# A nanobody against a Sphingomonadaceae transcriptional regulator

The target is a transcriptional regulator from Sphingomonadaceae, possibly a single domain of it.

Target sequence: MAQDDQAPIAAHALQLALKAAGDNQSELARVCGCSQGAVWQMLNKPQPRLSHLYVLKVEQAYGIPRHLLRPDIYPRPIEAVQTDQVQAA

Starting nanobody, numbered sequentially rather than by an antibody scheme: QVQLQESGGGLVQPGGSLRLSCAASGSTSGIKTMGWYRQDPGKGRELVALIHSGDFTYYAGSVKGRFTISRDNAKNTVYLEMSSLKPEDTAVYYCNAFARLRSGGLGDFWGQGTQVTVSS

This is the structural model for those sequences.
């Protein structure tokens, strides 16, 4: 099986979000506007990733870019145009 | 506003090493994430390596084990140590910063790029 062993960037970005929340799932839940149980479920899935519902909230709260949290939804543009700010959804 | 200046690019033989530097200036206190992207002509910018303020790092699979990103917070400077360079690493390398602005919004800032050429 010729599979890459690289972990998905989204799983690394979710761990960064938890680290930014002080390794406190309840604090990450508060930032997301969800339950601590929902945070636990995201972290414990076979392929952990932040739910699309919380990407922009986490980006705003912690400065973790959306294209890291969910590259499948928010890919980096081909021409990386400078913007003065990133708008919240 | 944040200004980024890359340096350290150049021509190197396969297997060689280079160290890129990216000095940030201006309103740098809001920087949360810095990183390196690279671009071939006519293609999009590919993420190479990234460092967040809490020392979280990420590396693209194609460079993991060969490249190391680091930061000197006192100098607001990010480094990319590149080793075991291959011809496919040839690209313009761009520094990127993702930062909280005084307005409370987020800004995405880029340097002008530095050329890395790996050729025998």
């Amino acid at each position: 099986m010729a599979q890459d062993d690289q972990a998905p960037i989204a799983a690394h970005a979710l761990q960064l979000a938890l680290k930014a929340a002080g390794d406190n799932q309840s604090e990450l839940a508060r930032v997301c506007g969800c339950s601590q149980g929902a945070v636990w479920q995201m972290l414990n899935k076979p392929q952990p990733r932040l739910s699309h519902l919380y990407v922009l909230k986490v980006e705003q709260a912690y400065g973790i870019p959306r294209h890291l949290l969910r590259p499948d939804i928010y890919p980096r543009p081909i021409e990386a145009v400078q913007t003065d700010q990133v708008q919240a959804a | 506003q944040v200004q980024l200046q890359e340096s350290g690019g150049g021509l190197v033989q396969p297997g060689g090493s280079l160290r890129l530097s990216c000095a940030a200036s201006g309103s740098t206190s809001g920087i949360k994430t810095m990183g390196w992207y690279r671009q071939d002509p006519g293609k999009g910018r590919e993420l190479v390596a990234l460092i967040h303020s809490g020392d979280f790092t990420y590396y693209a699979g194609s460079v993991k084990g060969r490249f190391t990103i680091s930061r000197d917070n006192a100098k607001n400077t990010v480094y990319l140590e590149m080793s075991s360079l291959k011809p496919e690493d040839t690209a313009v390398y761009y520094c990127n910063a993702f930062a909280r602005l005084r307005s409370g919004g987020l800004g995405d800032f880029w340097g002008q790029g530095t050329q890395v050429t790996v050729s025998s």

All structures and binding outcomes here are computed, not measured.

## CDR3 and the neighbouring loops

Applied to the starting binder, Leu106→Lys is predicted to be detrimental to binding. In CDR3, Leu106 rests against target Glu59 and Gly63. Lysine might seem a natural partner for the glutamate, but the mutant cannot be placed reliably on the target, so a preference for nonpolar contact is only an inference.

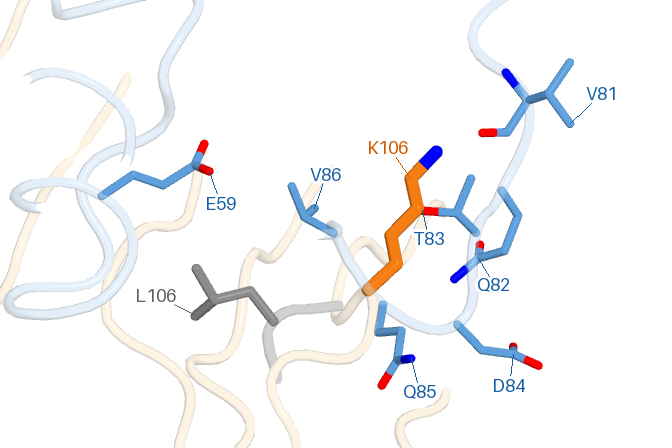
Leu106→Lys overlaid on the earlier pose near target Glu59, with the old side chain gray, the new one orange and target residues blue. In every panel, a dashed line is a polar contact in that particular model; the text goes by what most predictions agree on, which may be fewer bonds.

Predicted binding after Phe98→Val + Arg100→Ile + Gly107→Ser is worse than that of the current lead, still the starting design. Binder Phe98 covers target Glu59, Gly63 and Pro65, Arg100 hydrogen-bonds to the target backbone at Gln60 and Ala61, and Gly107 has no stable partner. The mutant's position is uncertain, and the loss cannot be assigned to any one mutation.

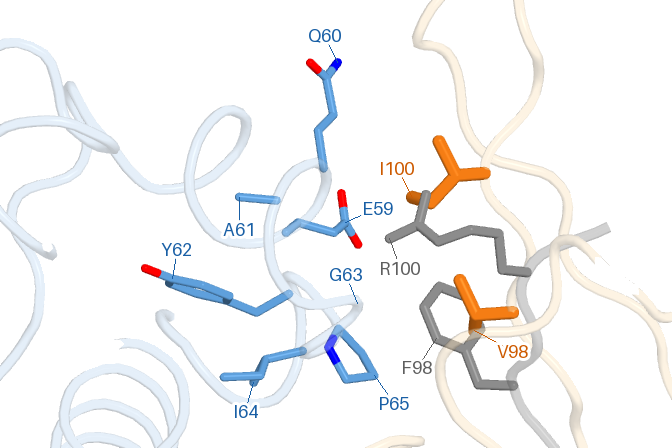
Phe98→Val and Arg100→Ile beside target residues Glu59 to Pro65.

Introducing Tyr58→Gln + Ser103→Val + Gly107→Ser sharply decreases predicted affinity. Of these binder residues, only Tyr58 in CDR2 has steady contacts, lying against Ile9 and His12 on a target helix. Losing its ring is a plausible cause, although the mutant yields no trustworthy complex to inspect.

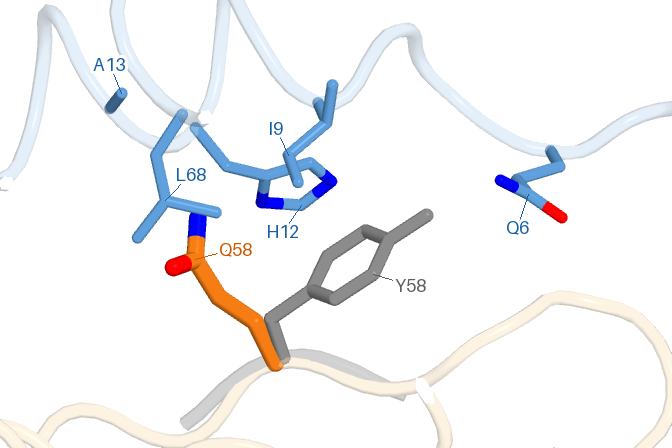
Tyr58→Gln overlaid on the earlier pose near target Ile9, His12 and Ala13.

On its own, Arg100→Leu leaves computed binding about where it was, and is not kept. The binder trades hydrogen bonds to the backbone of target Gln60 and Ala61 for contact with target Gly63. As the pose shifts, the backbone of binder Gly105 bonds to target Gln60, which may compensate.

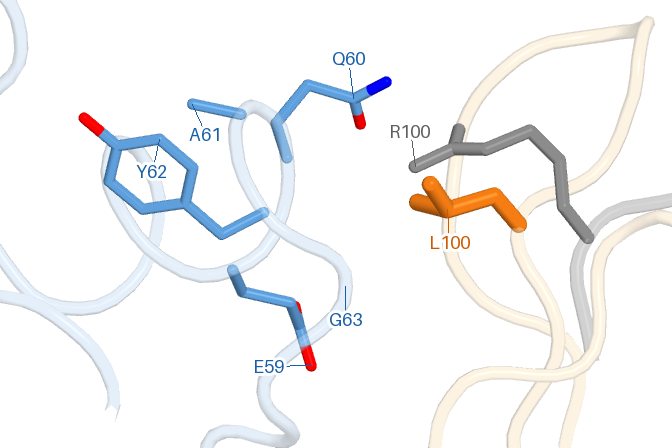
Arg100→Leu with target Gln60, Ala61 and Gly63.

Thr33→Tyr + Phe98→Leu + Asp108→Tyr is predicted to be highly detrimental. In the current lead, Thr33 hydrogen-bonds to the backbone of target Gly63, Phe98 lies over the same stretch, and Asp108 forms a salt bridge with target Arg76. All these side chains change together, and without a dependable model of the mutant their effects remain entangled.

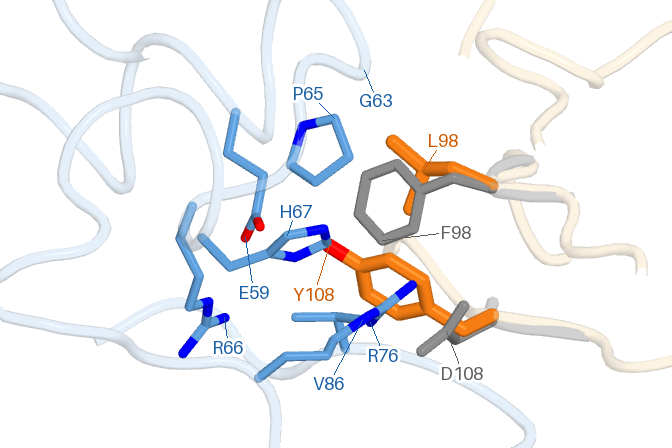
Asp108→Tyr and Phe98→Leu overlaid on the earlier pose near target Glu59, Pro65, His67 and Arg76.

## The CDR2 aromatics and CDR1

Modelled binding after Tyr58→Phe is better than that of the current lead. Without its hydroxyl, the ring keeps target Ile9 and His12 and also reaches Pro8, while a shift in pose brings binder Leu47 against target Ile9. This largely nonpolar patch probably suits a ring with no polar tip to satisfy. The mutant becomes the current lead.

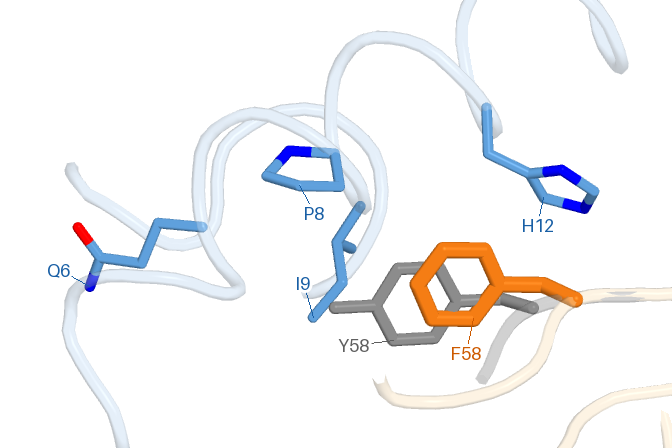
Tyr58→Phe with target Pro8, Ile9 and His12.

Introducing Thr33→Val greatly increases predicted affinity. In the current lead, this CDR1 threonine no longer makes its original hydrogen bond and only grazes target Gly63 and Pro65. Valine, similar in shape but with a methyl replacing the hydroxyl, settles against that proline. The pose adjusts, with binder Phe98 picking up target His67 and Arg76 as binder Tyr37 gives up some contact there. Exchanging an underused polar group for hydrophobic contact likely explains the gain, and Val33 is carried forward with Phe58.

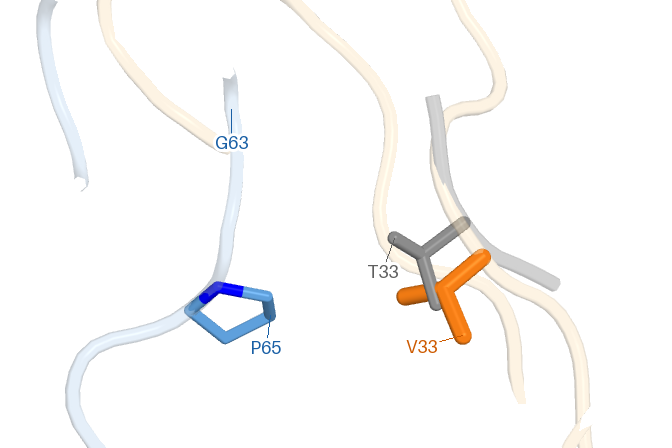
Thr33→Val with target Gly63 and Pro65.

Lys32→Gln + Phe56→Met + Phe58→Val pushes predicted binding steeply downward. Binder Lys32 touches target Gly63, Phe56 spans target His12, Gln15, Leu16 and Lys19, and Phe58 covers target Pro8, Ile9 and His12. Removing both rings may strip the helix of its cover, but the mutant's placement is unresolved and the Lys32 mutation could also contribute.

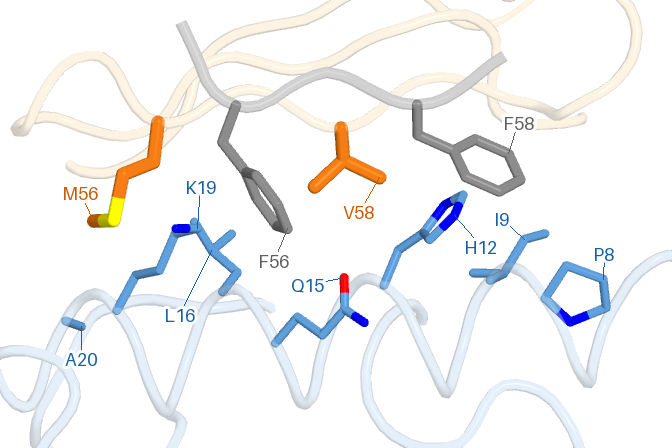
Phe56→Met and Phe58→Val with target Ile9, His12, Leu16 and Lys19.

## CDR3 and the helix-facing side of CDR2

Applied to the current lead, Gly107→Ala is predicted to be neutral. The glycine has no steady partner, and the added methyl merely brushes target Val86. Binder Phe98 slides from target His67 and Arg76 toward Glu59 and Gly63, apparently an even exchange. The glycine stays.

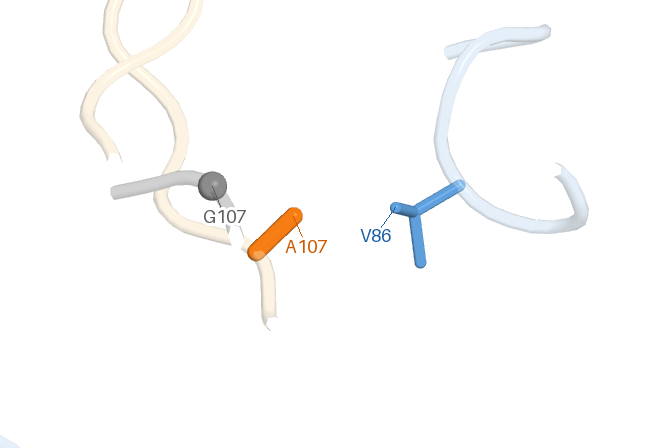
Gly107→Ala near target Val86.

Computed binding after Phe56→Pro falls below that of the current lead. Proline retains target His12 and Leu16 but no longer reaches Gln15 or Lys19, and binder His52 loses its hydrogen bond to target His12. The small ring probably covers too little of the helix, and its constrained backbone may also distort CDR2.

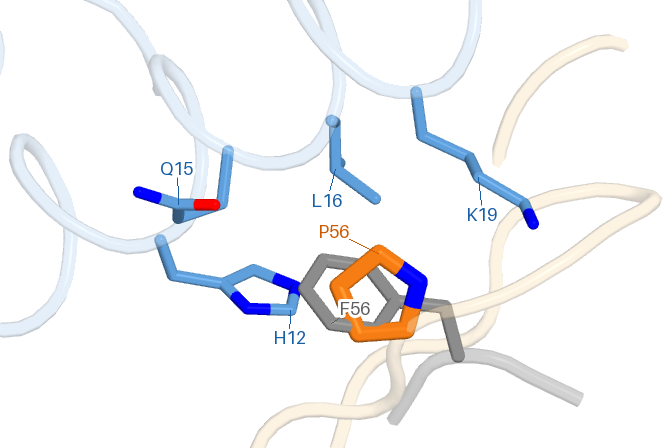
Phe56→Pro with target His12, Gln15, Leu16 and Lys19.

Introducing Phe58→Leu causes a large drop in predicted affinity. Leucine still meets target Ile9 and His12 but misses Pro8, and in the shifted pose binder His52 and Phe56 both lose their hold on target His12. Hydrophobicity alone seems insufficient here. The flat aromatic ring may help seat the rest of CDR2.

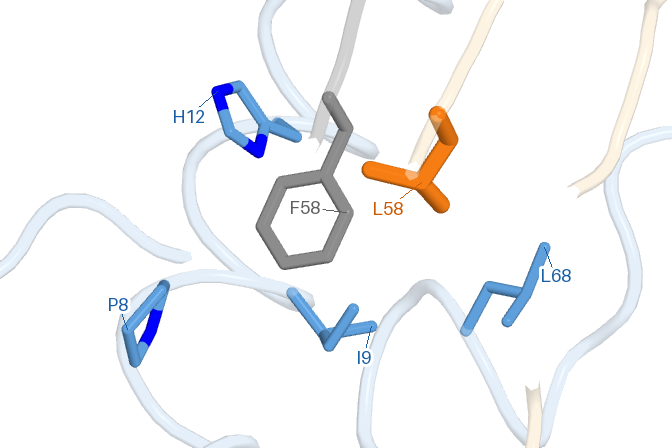
Phe58→Leu with target Pro8, Ile9, His12 and Leu68.

Together, Gly105→Pro + Leu106→Phe + Gly107→Ala push modelled binding downward. Binder positions 105 and 107 make no lasting contact before or after. At 106, phenylalanine keeps target Glu59 and Gly63 while exchanging Pro65 for Gln60. The contacts offer no clear reason for the loss, and the current lead stands.

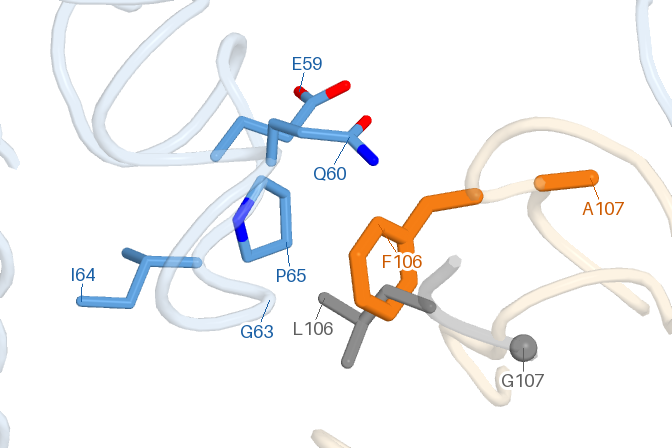
Leu106→Phe and Gly107→Ala with target Glu59, Gln60, Gly63 and Pro65.

Gly54→Leu + Gly105→Pro + Leu106→Phe is predicted to be beneficial. Where binder Gly54 has no steady contact, leucine reaches target Leu16, Lys19 and Ala20, extending CDR2's coverage along the helix. Binder Pro105 skims target Gln60, and Phe106 moves from target Glu59, Gly63 and Pro65 to Gln60 and Gly63. Hydrogen bonds also rearrange, with binder His52 leaving target His12 for the backbone of target Tyr62.

Both CDR3 mutations also appear in the preceding mutant, whose other mutation is neutral alone. That comparison points to Leu54 as the likely source of the gain, though it is not tested by itself. All three mutations enter the current lead.

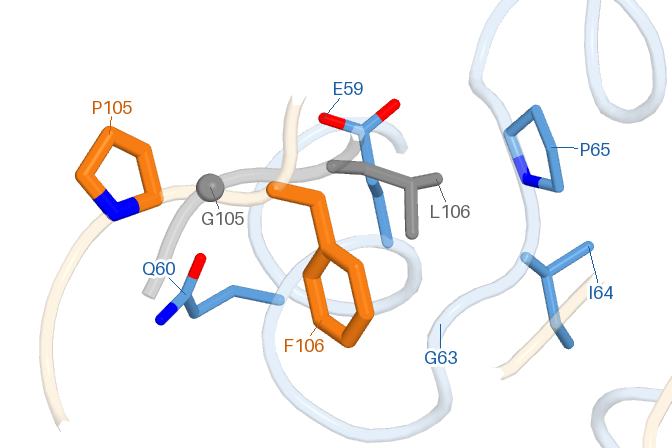
Leu106→Phe and Gly105→Pro with target Glu59, Gln60, Gly63 and Pro65.

Expected binding after Asp108→Tyr is on par with that of the current lead. Binder Asp108, salt-bridged in the starting design, by now has no stable partner. Tyrosine hydrogen-bonds to target His67 and leans on both it and Pro77, yet the added contacts bring no evident benefit. The mutation is not retained.

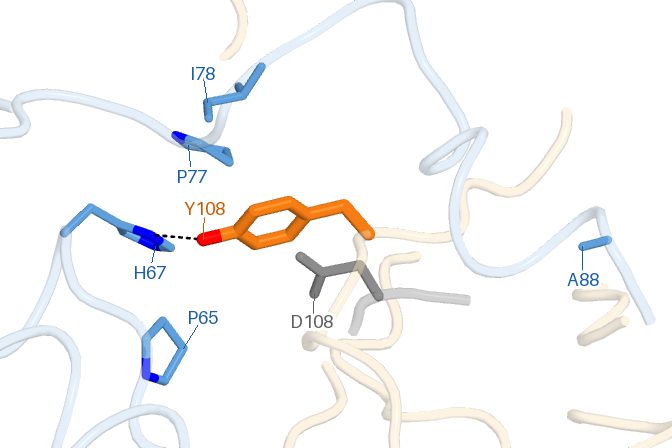
Asp108→Tyr with target His67 and Pro77.

Introducing Leu54→Ile + Phe56→Tyr + Asp108→Asn leaves predicted affinity essentially unchanged. Binder Ile54 and Tyr56 meet the same target helix residues as their predecessors, while Asn108 comes only lightly against target His67, Pro77 and Ile78. This end of the helix appears to tolerate conservative replacements in CDR2. The current lead stays as it is.

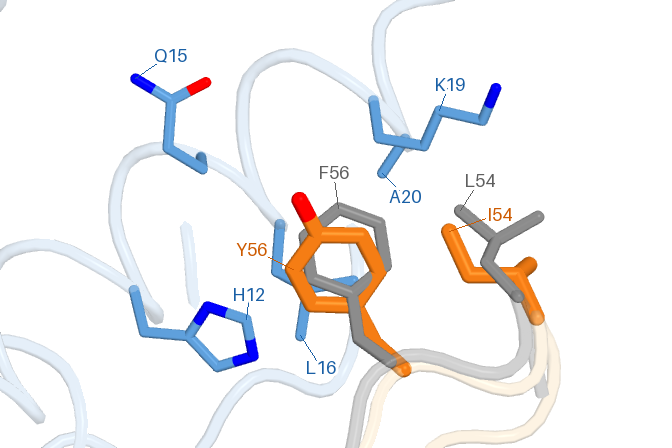
Phe56→Tyr and Leu54→Ile with target His12, Gln15, Leu16, Lys19 and Ala20.

## Around the target's Gly63 loop

Phe98→Lys moves computed binding downward. Like the phenylalanine, lysine lies along target Glu59, Gly63 and Pro65, and it adds a salt bridge to the glutamate, while binder Lys32 loses touch with target Gly63. The charge pair probably fails to repay the loss of a broad ring and the cost of drawing charged groups out of water.

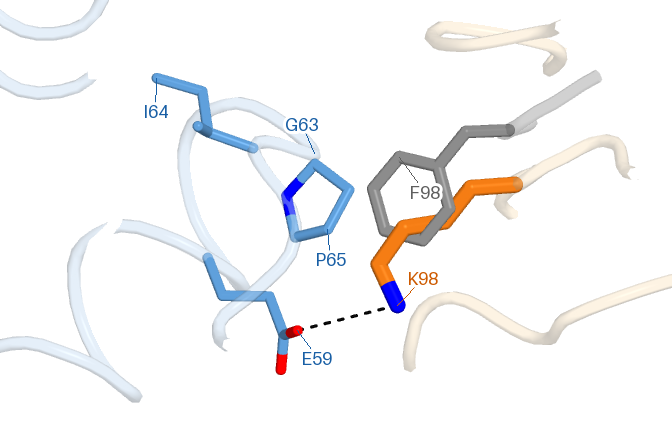
Phe98→Lys with target Glu59, Gly63 and Pro65.

Applied to the current lead, Lys32→Leu is predicted to be strongly detrimental. Either side chain touches target Gly63, so the local contact does not explain the result. The pose shifts, however: binder Tyr37 loses its hydrogen bond to target His67, Leu54 leaves target Leu16, and Phe56 leaves target Gln15, although contacts form at target Ile9. Lysine may help set the binder's overall orientation, and it stays.

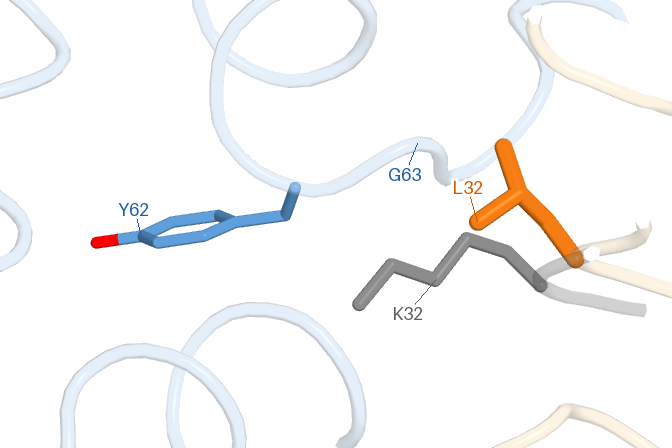
Lys32→Leu with target Tyr62 and Gly63.

## The whole interface

The best design carries Thr33→Val + Gly54→Leu + Tyr58→Phe + Gly105→Pro + Leu106→Phe. It is predicted to bind far better than the starting nanobody, and its interface is modelled with confidence.

Final sequence: QVQLQESGGGLVQPGGSLRLSCAASGSTSGIKVMGWYRQDPGKGRELVALIHSLDFTFYAGSVKGRFTISRDNAKNTVYLEMSSLKPEDTAVYYCNAFARLRSGPFGDFWGQGTQVTVSS

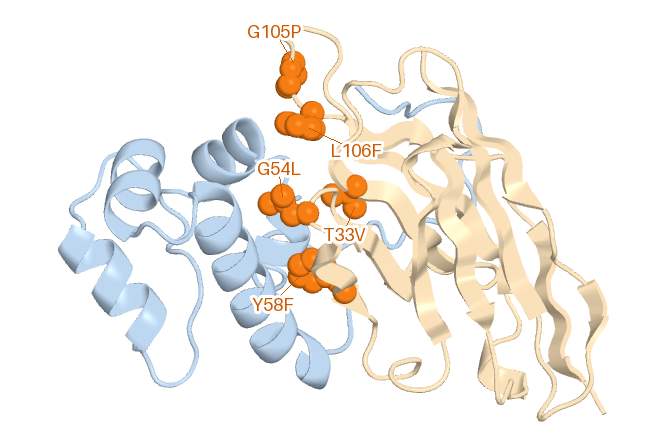
The final complex, with the target pale blue, the binder pale orange and side chains that differ from the start as orange spheres.

Along the target helix from Ile9 to Ala20, the predictions favor broad hydrophobic coverage by CDR2. That means phenylalanine at binder position 58, an aromatic ring at 56, and probably a branched aliphatic side chain such as leucine or isoleucine at 54. Binder His52 supports this patch, touching target Leu16 and hydrogen-bonding to the backbone of target Tyr62.

Around target Glu59 to Pro65, they favor valine at binder position 33, phenylalanine at 98 and the original lysine at 32, with a bulky nonpolar residue at 106. Hydrogen bonds border this patch, from binder Tyr37 to target His67 and from binder Arg100 and the Gly104 backbone to target Gln60, although leucine is tolerated at 100 in the starting design.

The predictions argue against leucine at binder positions 32 and 58, proline at 56, and lysine at 98 or 106, despite the nearby target glutamate. Extra contacts from binder positions 107 and 108 bring no clear predicted gain. The clearest modelled benefits come from removing a hydroxyl where the binder faces nonpolar target surface, while preserving the side chain's shape.